# Mutating an antibody Fv against a Nocardia ANTAR domain-containing protein

The surface covered by this antibody had two parts: a helical face, with a hydrophobic patch bordered by charged side chains, and an N-terminal strand with nearby loop residues. It belonged to an ANTAR domain-containing protein from Nocardia, of which the sequence here may be a single domain.

Target: MTIYTTDDWCMTSDRSHESAVRVADGWTLAWRCSWLPDRLLTRAQALAAMVLAEIVADGGCQHDERLQGRVIASAGELGIPVEQAVFVLSRRRSA

Starting Fv: VH: EVTLKESGPALVKPTQTLTLTCTFSGFSLTDDDVVVGWIRQPPGKALEWLANINNKDNKFYNPSLKNRLTISKDTSKNQVVLTMTNMDPVDTATYYCARQEHDSFAVWGQGTMVTVSS VL: DIQMTQSPSSLSASVGDRVTITCLASEDILNYLAWYQQKPGKAPKLLIYAASFLQSGVPSRFSGSGSGTDYTLTISSLQPEDFATYYCQQDVILPYTFGGGTKVEIK

In silico complex, binder last:
């Protein structure tokens, strides 16, 4: 996993073009992620969104036994069905 | 069989630059999804991650040491090189190189002890 | 940075004992947790990756469990070769960070 934070304001990945940005200070719902543009997220949800983005960018999915626990945990944090998250992210991958 | 081995000086004077070489076999930096990293351990203390390099020449550094570290690779020699500037006695540690599998450091070199002393 | 806190820092146990070691992350690490064993004068050895997956060649008496911020390494029946220091590590976000270690000693 290559997720990197910049001064606690931005999450980026070397393997995915998705990003998350903190848009407010001092609030629990303070983050916004590029593939979930209509939601404000907690930091944990932003990280979960970035983890799923990197997994999908690498061609991973919930059917990979070694990734399954990580995918389920991340989708659960977001409250999104795993299949829906994989579908949305798969359509956003760079060629 | 994947193996890694660290080489470099056992003794470095304060302010000098340390250069460590990781020589490996059983894989190549031209292979897909290859990541090699450096980790150090001061005597009797916990492990500290230093830097990673992947097959695409992407480089990642511990921010606490970023201005002092340089990681590079020589694919033809199956080597990864770590350079650390301005050495201090607190940098005395065993230095390891390791290969990642499943995002974790699965195969480690034996380590090389580096002492920083005048 | 994600801080990793291990407990206990040391323990004494007898051969055949069930041993548990805990690792607390300062934030949710989404099962991106590894466990390492280190014997004196030796390199660390990966035991568990992805919180619960046993690395190839590791005895089945080792197991990992947990989720979120709370993770546990269990040795179901301690053997003489298991006396070592154990480290947890998160690999979800850079910089990768290790726990302070748990030293397991013979009683």
């Amino acid at each position: 996993m290559t997720i990197y934070t910049t001064d606690d304001w931005c999450m980026t990945s070397d393997r995915s073009h998705e990003s998350a940005v903190r848009v407010a200070d001092g609030w629990t719902l303070a983050w916004r992620c590029s593939w979930l543009p209509d939601r404000l997220l907690t930091r944990a949800q932003a990280l979960a969104a970035m983890v799923l983005a990197e997994i999908v960018a690498d061609g991973g999915c919930q059917h990979d036994e070694r990734l399954q626990g990580r995918v389920i945990a991340s989708a659960g944090e977001l409250g999104i069905p795993v299949e829906q998250a994989v579908f949305v992210l798969s359509r956003r991958r760079s060629a | 069989e994947v193996t890694l081995k660290e080489s470099g000086p056992a003794l470095v004077k304060p302010t000098q630059t340390l250069t460590l070489t990781c020589t490996f076999s059983g894989f190549s930096l031209t292979d897909d999804d290859v990541v090699v990293g450096w980790i150090r351990q001061p005597p009797g203390k916990a492990l500290e991650w230093l830097a990673n390099i992947n097959n695409k020449d992407n480089k990642f550094y511990n921010p606490s040491l970023k201005n002092r570290l340089t990681i590079s690779k020589d694919t033809s020699k199956n080597q990864v090189v770590l350079t650390m500037t301005n050495m201090d006695p607190v940098d005395t540690a065993t230095y390891y190189c390791a290969r990642q599998e499943h995002d974790s450091f699965a195969v480690w070199g034996q380590g090389t002890m580096v002492t920083v002393s005048s | 940075d994600i801080q990793m806190t291990q407990s206990p820092s040391s323990l004494s146990a007898s051969v055949g004992d069930r041993v548990t070691i805990t690792c607390l992350a300062s934030e949710d690490i989404l099962n991106y947790l590894a466990w390492y064993q280190q014997k004196p004068g030796k390199a660390p050895k990966l035991l568990i990756y992805a919180a619960s997956f046993l690395q190839s060649g590791v005895p089945s008496r080792f197991s990992g469990s947990g989720s979120g911020t709370d993770y546990t390494l269990t040795i179901s029946s301690l053997q003489p070769e298991d006396f070592a220091t154990y480290y947890c590590q998160q690999d979800v976000i850079l910089p990768y960070t290790f726990g302070g270690g748990t030293k397991v000693e013979i009683k």

All structures and binding outcomes below were computed, and none was measured. HC and LC mark the antibody's heavy and light chains, numbered sequentially rather than by an antibody scheme; residues without a prefix are the target's. Each candidate was made from, and compared with, the best design so far, called the reference.

## Candidate 1: HC V34T

Carrying HC V34T, the antibody was predicted to bind about as well as the starting design, which remained the reference. Neither valine nor the similarly shaped, more polar threonine made steady target contact from this CDR-H1 position.

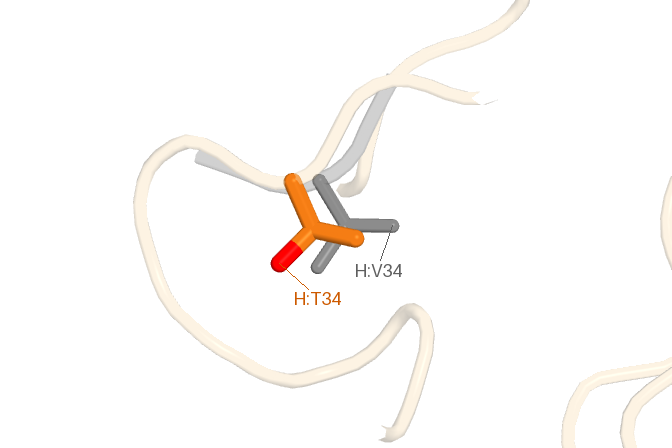
HC V34T, with the old side chain gray and the new one orange; target residues, blue in other close-ups, were too distant to draw. Here and below, any dashes link polar atoms that lie close in one sampled model; a bond that most other predictions lack is treated as absent in the text.

## Candidate 2: HC V34T + HC H102K

With HC V34T + HC H102K, predicted binding improved, and the pair entered the reference. In CDR-H3, lysine still lay against R66 but gave up histidine's hydrogen bonds to R66 and, through backbone, R70. Neighboring HC D103 gained a salt bridge to R66, LC A50 shifted from R70 to R66, and LC I93 reached L47, while LC L94 left T2. Since HC V34T alone had been neutral, the lysine probably drove the gain, perhaps by letting the aspartate engage both arginines.

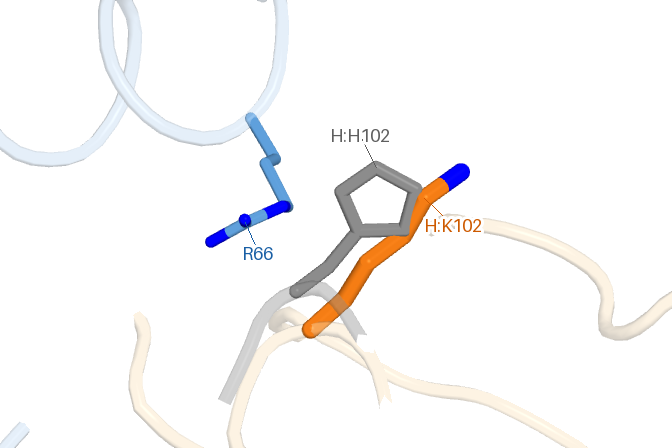
HC H102K beside target R66.

## Candidate 3: HC D103N + LC L30V

HC D103N + LC L30V amounted to a predicted loss for binding and was dropped. The uncharged asparagine in CDR-H3 kept a hydrogen bond to the M1 backbone but lost the salt bridges to R66 and R70. In CDR-L1, leucine had covered L47, A48, V51, A73 and S74, whereas the shorter valine reached only V51 and A73. Either mutation could have been responsible.

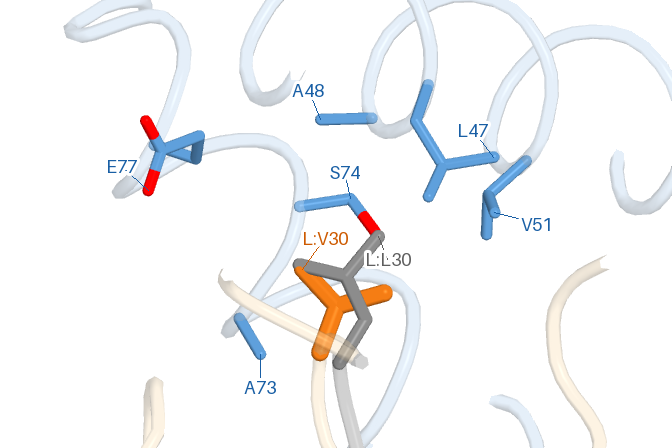
LC L30V with target L47, A48, V51, A73, S74 and E77.

## Candidate 4: LC Y96V

Once LC Y96V was introduced, the antibody was modelled as a far looser partner, so tyrosine stayed. This CDR-L3 residue had hydrogen-bonded to the M1 backbone; with valine, the complex could not be placed reliably. Losing the ring's bulk may have mattered as well as losing its hydroxyl.

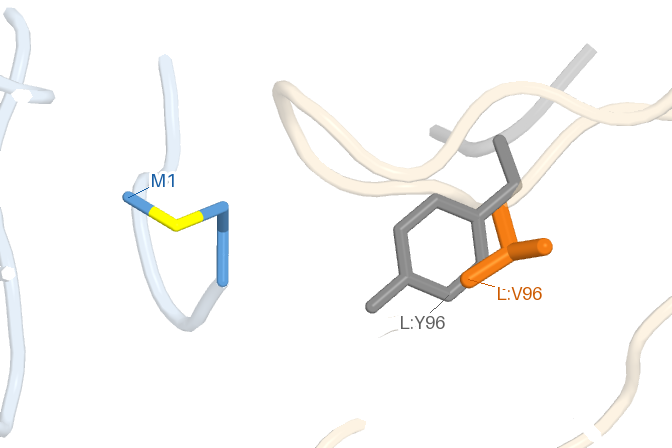
LC Y96V with target M1.

## Candidate 5: LC E27D

Bearing LC E27D, the antibody was greatly impaired in predicted binding, and the reference stood. The CDR-L1 glutamate had both rested against R43 and formed a salt bridge with it. Aspartate, a methylene shorter, kept only the salt bridge. Reach therefore seemed to matter alongside charge, although this small contact change hardly explained so large a loss.

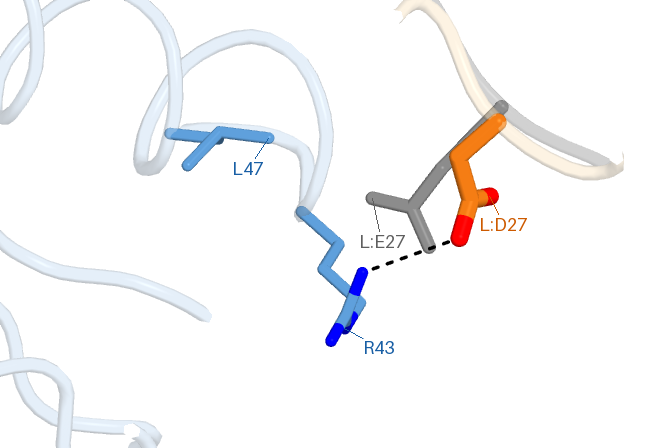
LC E27D with target R43 and L47.

## Candidate 6: LC I93N

For LC I93N, computed binding deteriorated sharply, and the mutation was discarded. Isoleucine in CDR-L3 had touched I3, T5 and L47, linking the target's strand to its helical face. Asparagine yielded no trustworthy binding arrangement, plausibly because a polar amide suited this largely hydrophobic junction poorly.

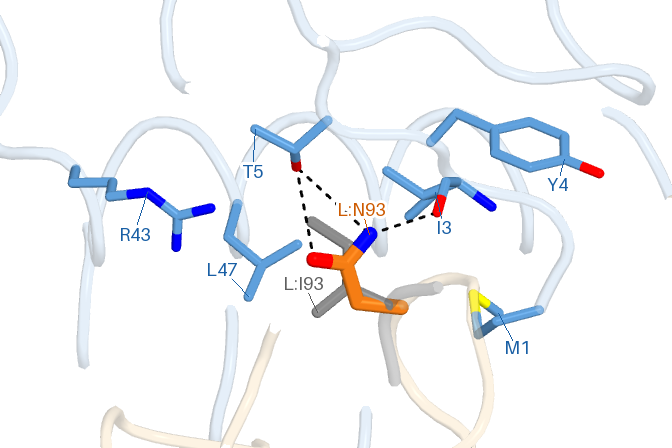
LC I93N with target M1, I3, Y4, T5, R43 and L47.

## Candidate 7: HC Q100I

HC Q100I came out as a predicted gain and was carried forward. Neither residue at this CDR-H3 position made lasting target contact, though LC L94 regained its contact with T2. The hydrophobic, branched isoleucine may have steadied the loop, but the contacts did not establish a cause.

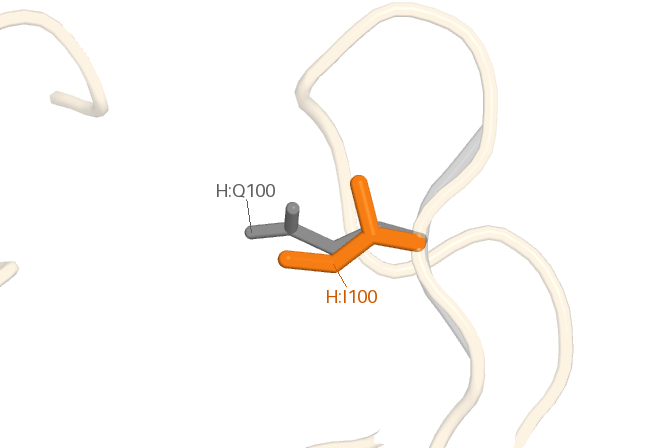
HC Q100I, with no target residue near enough to draw.

## Candidate 8: HC L29M

With HC L29M built in, the antibody was expected to be an essentially unchanged partner, and leucine was retained. One hydrophobic side chain replaced another in CDR-H1, and neither engaged the target consistently.

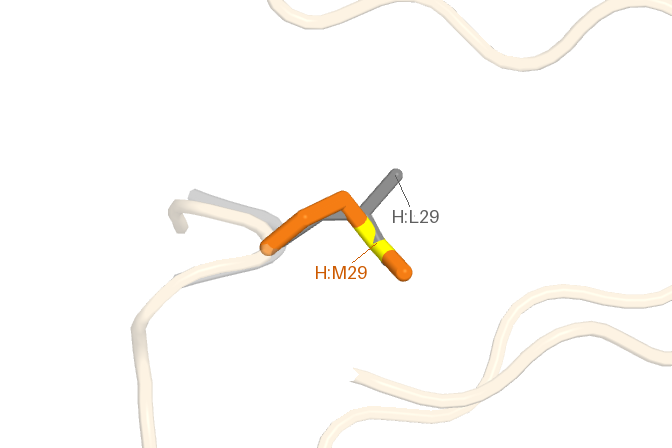
HC L29M, with no target residue within drawing distance.

## Candidate 9: LC N31L

Carrying LC N31L, the antibody improved in predicted binding and became the new reference. Asparagine in CDR-L1 had only grazed G69 and R70. Leucine settled against both, and a backbone hydrogen bond to R70 appeared. Glycine leaves a helix surface exposed and arginine has a nonpolar stem, which probably made this spot suitable for a hydrophobic side chain.

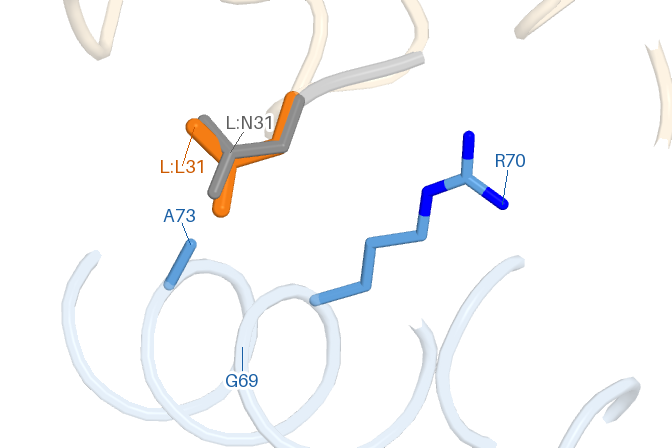
LC N31L with target G69, R70 and A73.

## Candidate 10: LC F53W + LC D91Q

Relative to the reference, LC F53W + LC D91Q weakened computed binding, and neither was kept. Tryptophan in CDR-L2 lay against E65 and R66, as phenylalanine had, so its larger ring found no new partner. In CDR-L3, aspartate had skimmed R70, and glutamine skimmed M1 and R70. Extra bulk or the removal of negative charge near R70 might have hurt; the pairing left this unresolved.

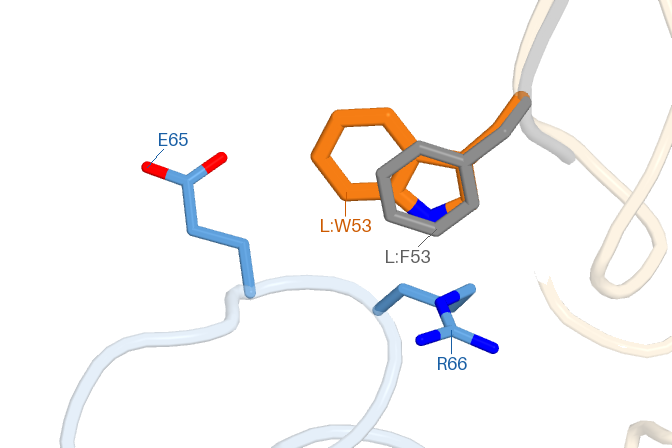
LC F53W with target E65 and R66.

## Candidate 11: LC V92W

LC V92W registered as a large predicted loss and was rejected. The CDR-L3 valine had sat against L47, whereas tryptophan met L36, I80 and V88 in a different binding pose. The bulky indole probably did not fit the original arrangement.

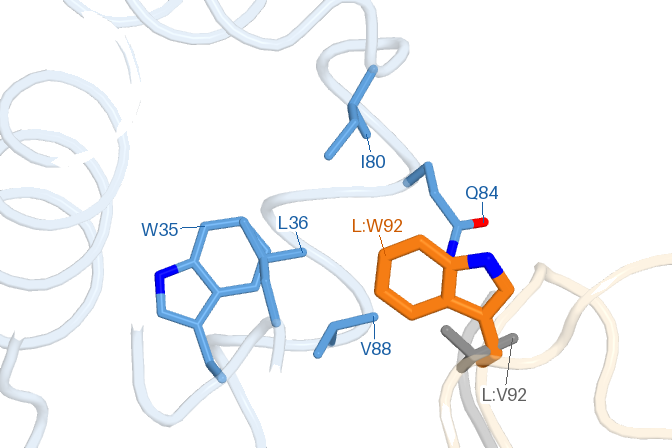
LC V92W, with the old antibody laid onto the new pose, beside target W35, L36, I80, Q84 and V88.

## Candidate 12: LC V92A

Given LC V92A, the antibody was predicted to be a much looser partner, and valine stayed. Alanine only brushed M1, I3 and L47, giving up valine's firmer contact with L47. Together with the tryptophan result, this suggested a narrow size requirement.

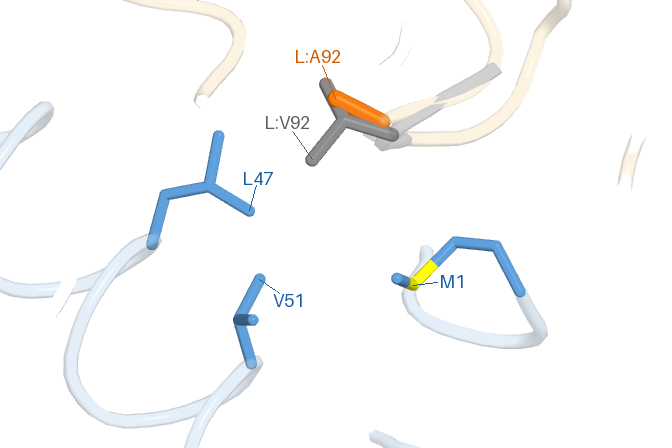
LC V92A with target M1, L47 and V51.

## Candidate 13: LC L30W

Bearing LC L30W, the antibody was impaired in modelled binding, so the reference held. Tryptophan kept most of leucine's partners and added A44 and E77, but lost V51. Spreading toward the edge of the hydrophobic patch apparently did not make up for a poorer fit within it.

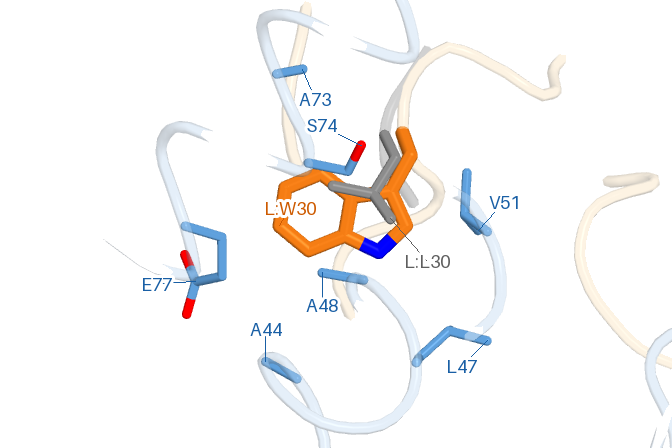
LC L30W with target A44, L47, A48, V51, A73, S74 and E77.

## Candidate 14: LC L94Y

With LC L94Y, predicted binding remained about the same, and the mutation was not adopted. Both CDR-L3 residues contacted T2 and Y4 and shared a main-chain hydrogen bond with the I3 backbone. Such a bond needs no particular side chain, which may explain the tolerance.

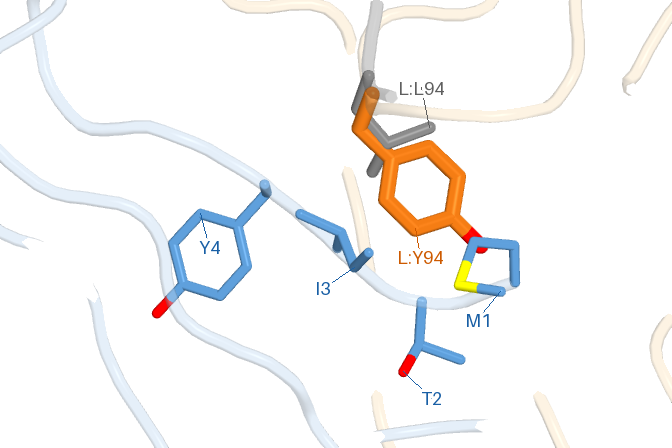
LC L94Y with target M1, T2, I3 and Y4.

## Candidate 15: HC K102N + LC I93L

HC K102N + LC I93L counted as a loss in computed binding and was set aside. Asparagine kept lysine's contact with R66 and added a hydrogen bond to it. Leucine held on to I3 but exchanged T5 and L47 for Y4. Breaking the link between strand and helix was a plausible cost, though neither mutation was tested alone.

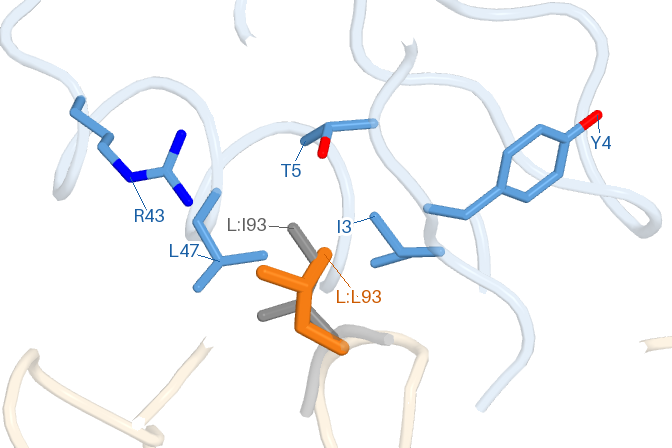
LC I93L with target I3, Y4, T5, R43 and L47.

## Candidate 16: LC L30R

Once LC L30R was installed, the antibody was modelled as a far weaker partner, and leucine remained. Arginine formed a salt bridge with E77 and a hydrogen bond to the A44 backbone, but abandoned L47, V51 and A73. Adjacent LC L31 also lost its packing against R70. The new polar bonds seemingly could not repay the lost hydrophobic burial.

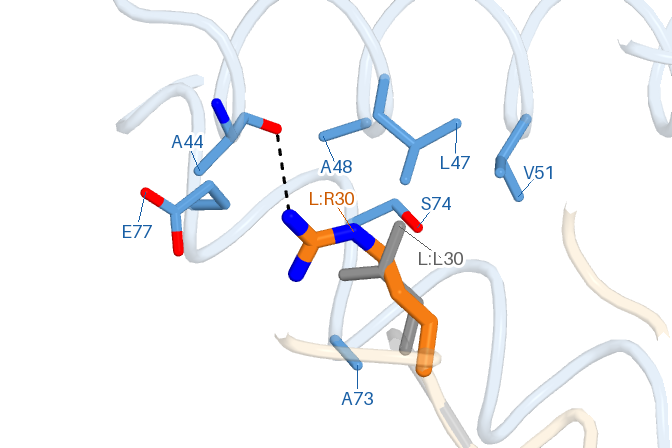
LC L30R with target A44, L47, A48, V51, A73, S74 and E77.

## Candidate 17: HC L29M + HC D32P

Carrying HC L29M + HC D32P, the antibody was about unchanged in predicted binding, and the pair was left out. Neither CDR-H1 position held a steady target contact before or after.

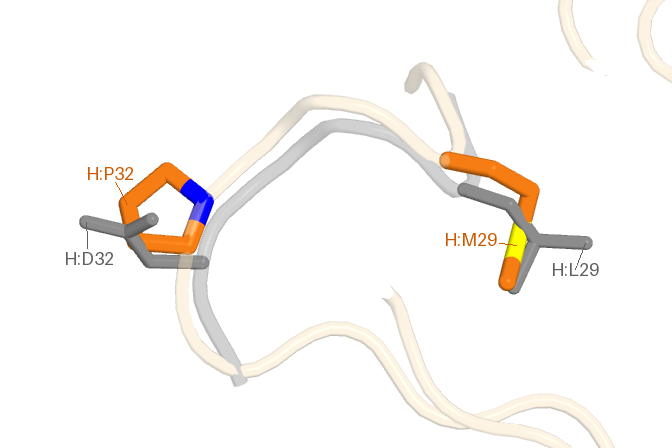
HC L29M + HC D32P, with no target residue close enough to show.

## The final design and what the target favored

The best design combined HC V34T + HC Q100I + HC H102K + LC N31L. It was predicted to bind far better than the start, with a confidently modelled interface.

Final Fv: VH: EVTLKESGPALVKPTQTLTLTCTFSGFSLTDDDTVVGWIRQPPGKALEWLANINNKDNKFYNPSLKNRLTISKDTSKNQVVLTMTNMDPVDTATYYCARIEKDSFAVWGQGTMVTVSS VL: DIQMTQSPSSLSASVGDRVTITCLASEDILLYLAWYQQKPGKAPKLLIYAASFLQSGVPSRFSGSGSGTDYTLTISSLQPEDFATYYCQQDVILPYTFGGGTKVEIK

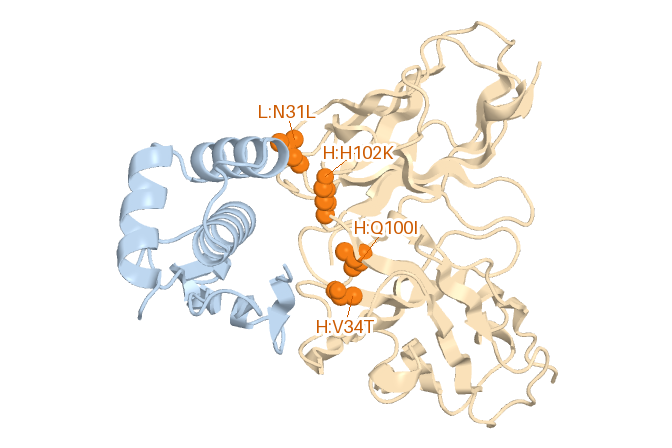
The whole final complex, with the target pale blue, the antibody pale orange and side chains that differ from the start as orange spheres.

The predictions favored an interface carried mainly by well-fitted aliphatic side chains on the light chain: LC L30 on the patch around V51, LC L31 against G69 and R70, LC V92 on L47, and LC I93 between strand and helix. LC L94 paired with the strand's backbone and tolerated tyrosine. LC Y96 was strongly preferred over valine, although its hydrogen bond to M1 did not persist in the final model.

Around this core, the favored designs met the target's arginines with acids: LC E27, at glutamate's full length, for R43, and HC D103 for R66 and R70, though the latter was never mutated alone. In CDR-H3, HC K102 and HC I100 were favored, possibly for indirect reasons. The predictions argued against shrinking or greatly enlarging LC V92, putting tryptophan or arginine in place of LC L30, or replacing LC I93 with polar asparagine.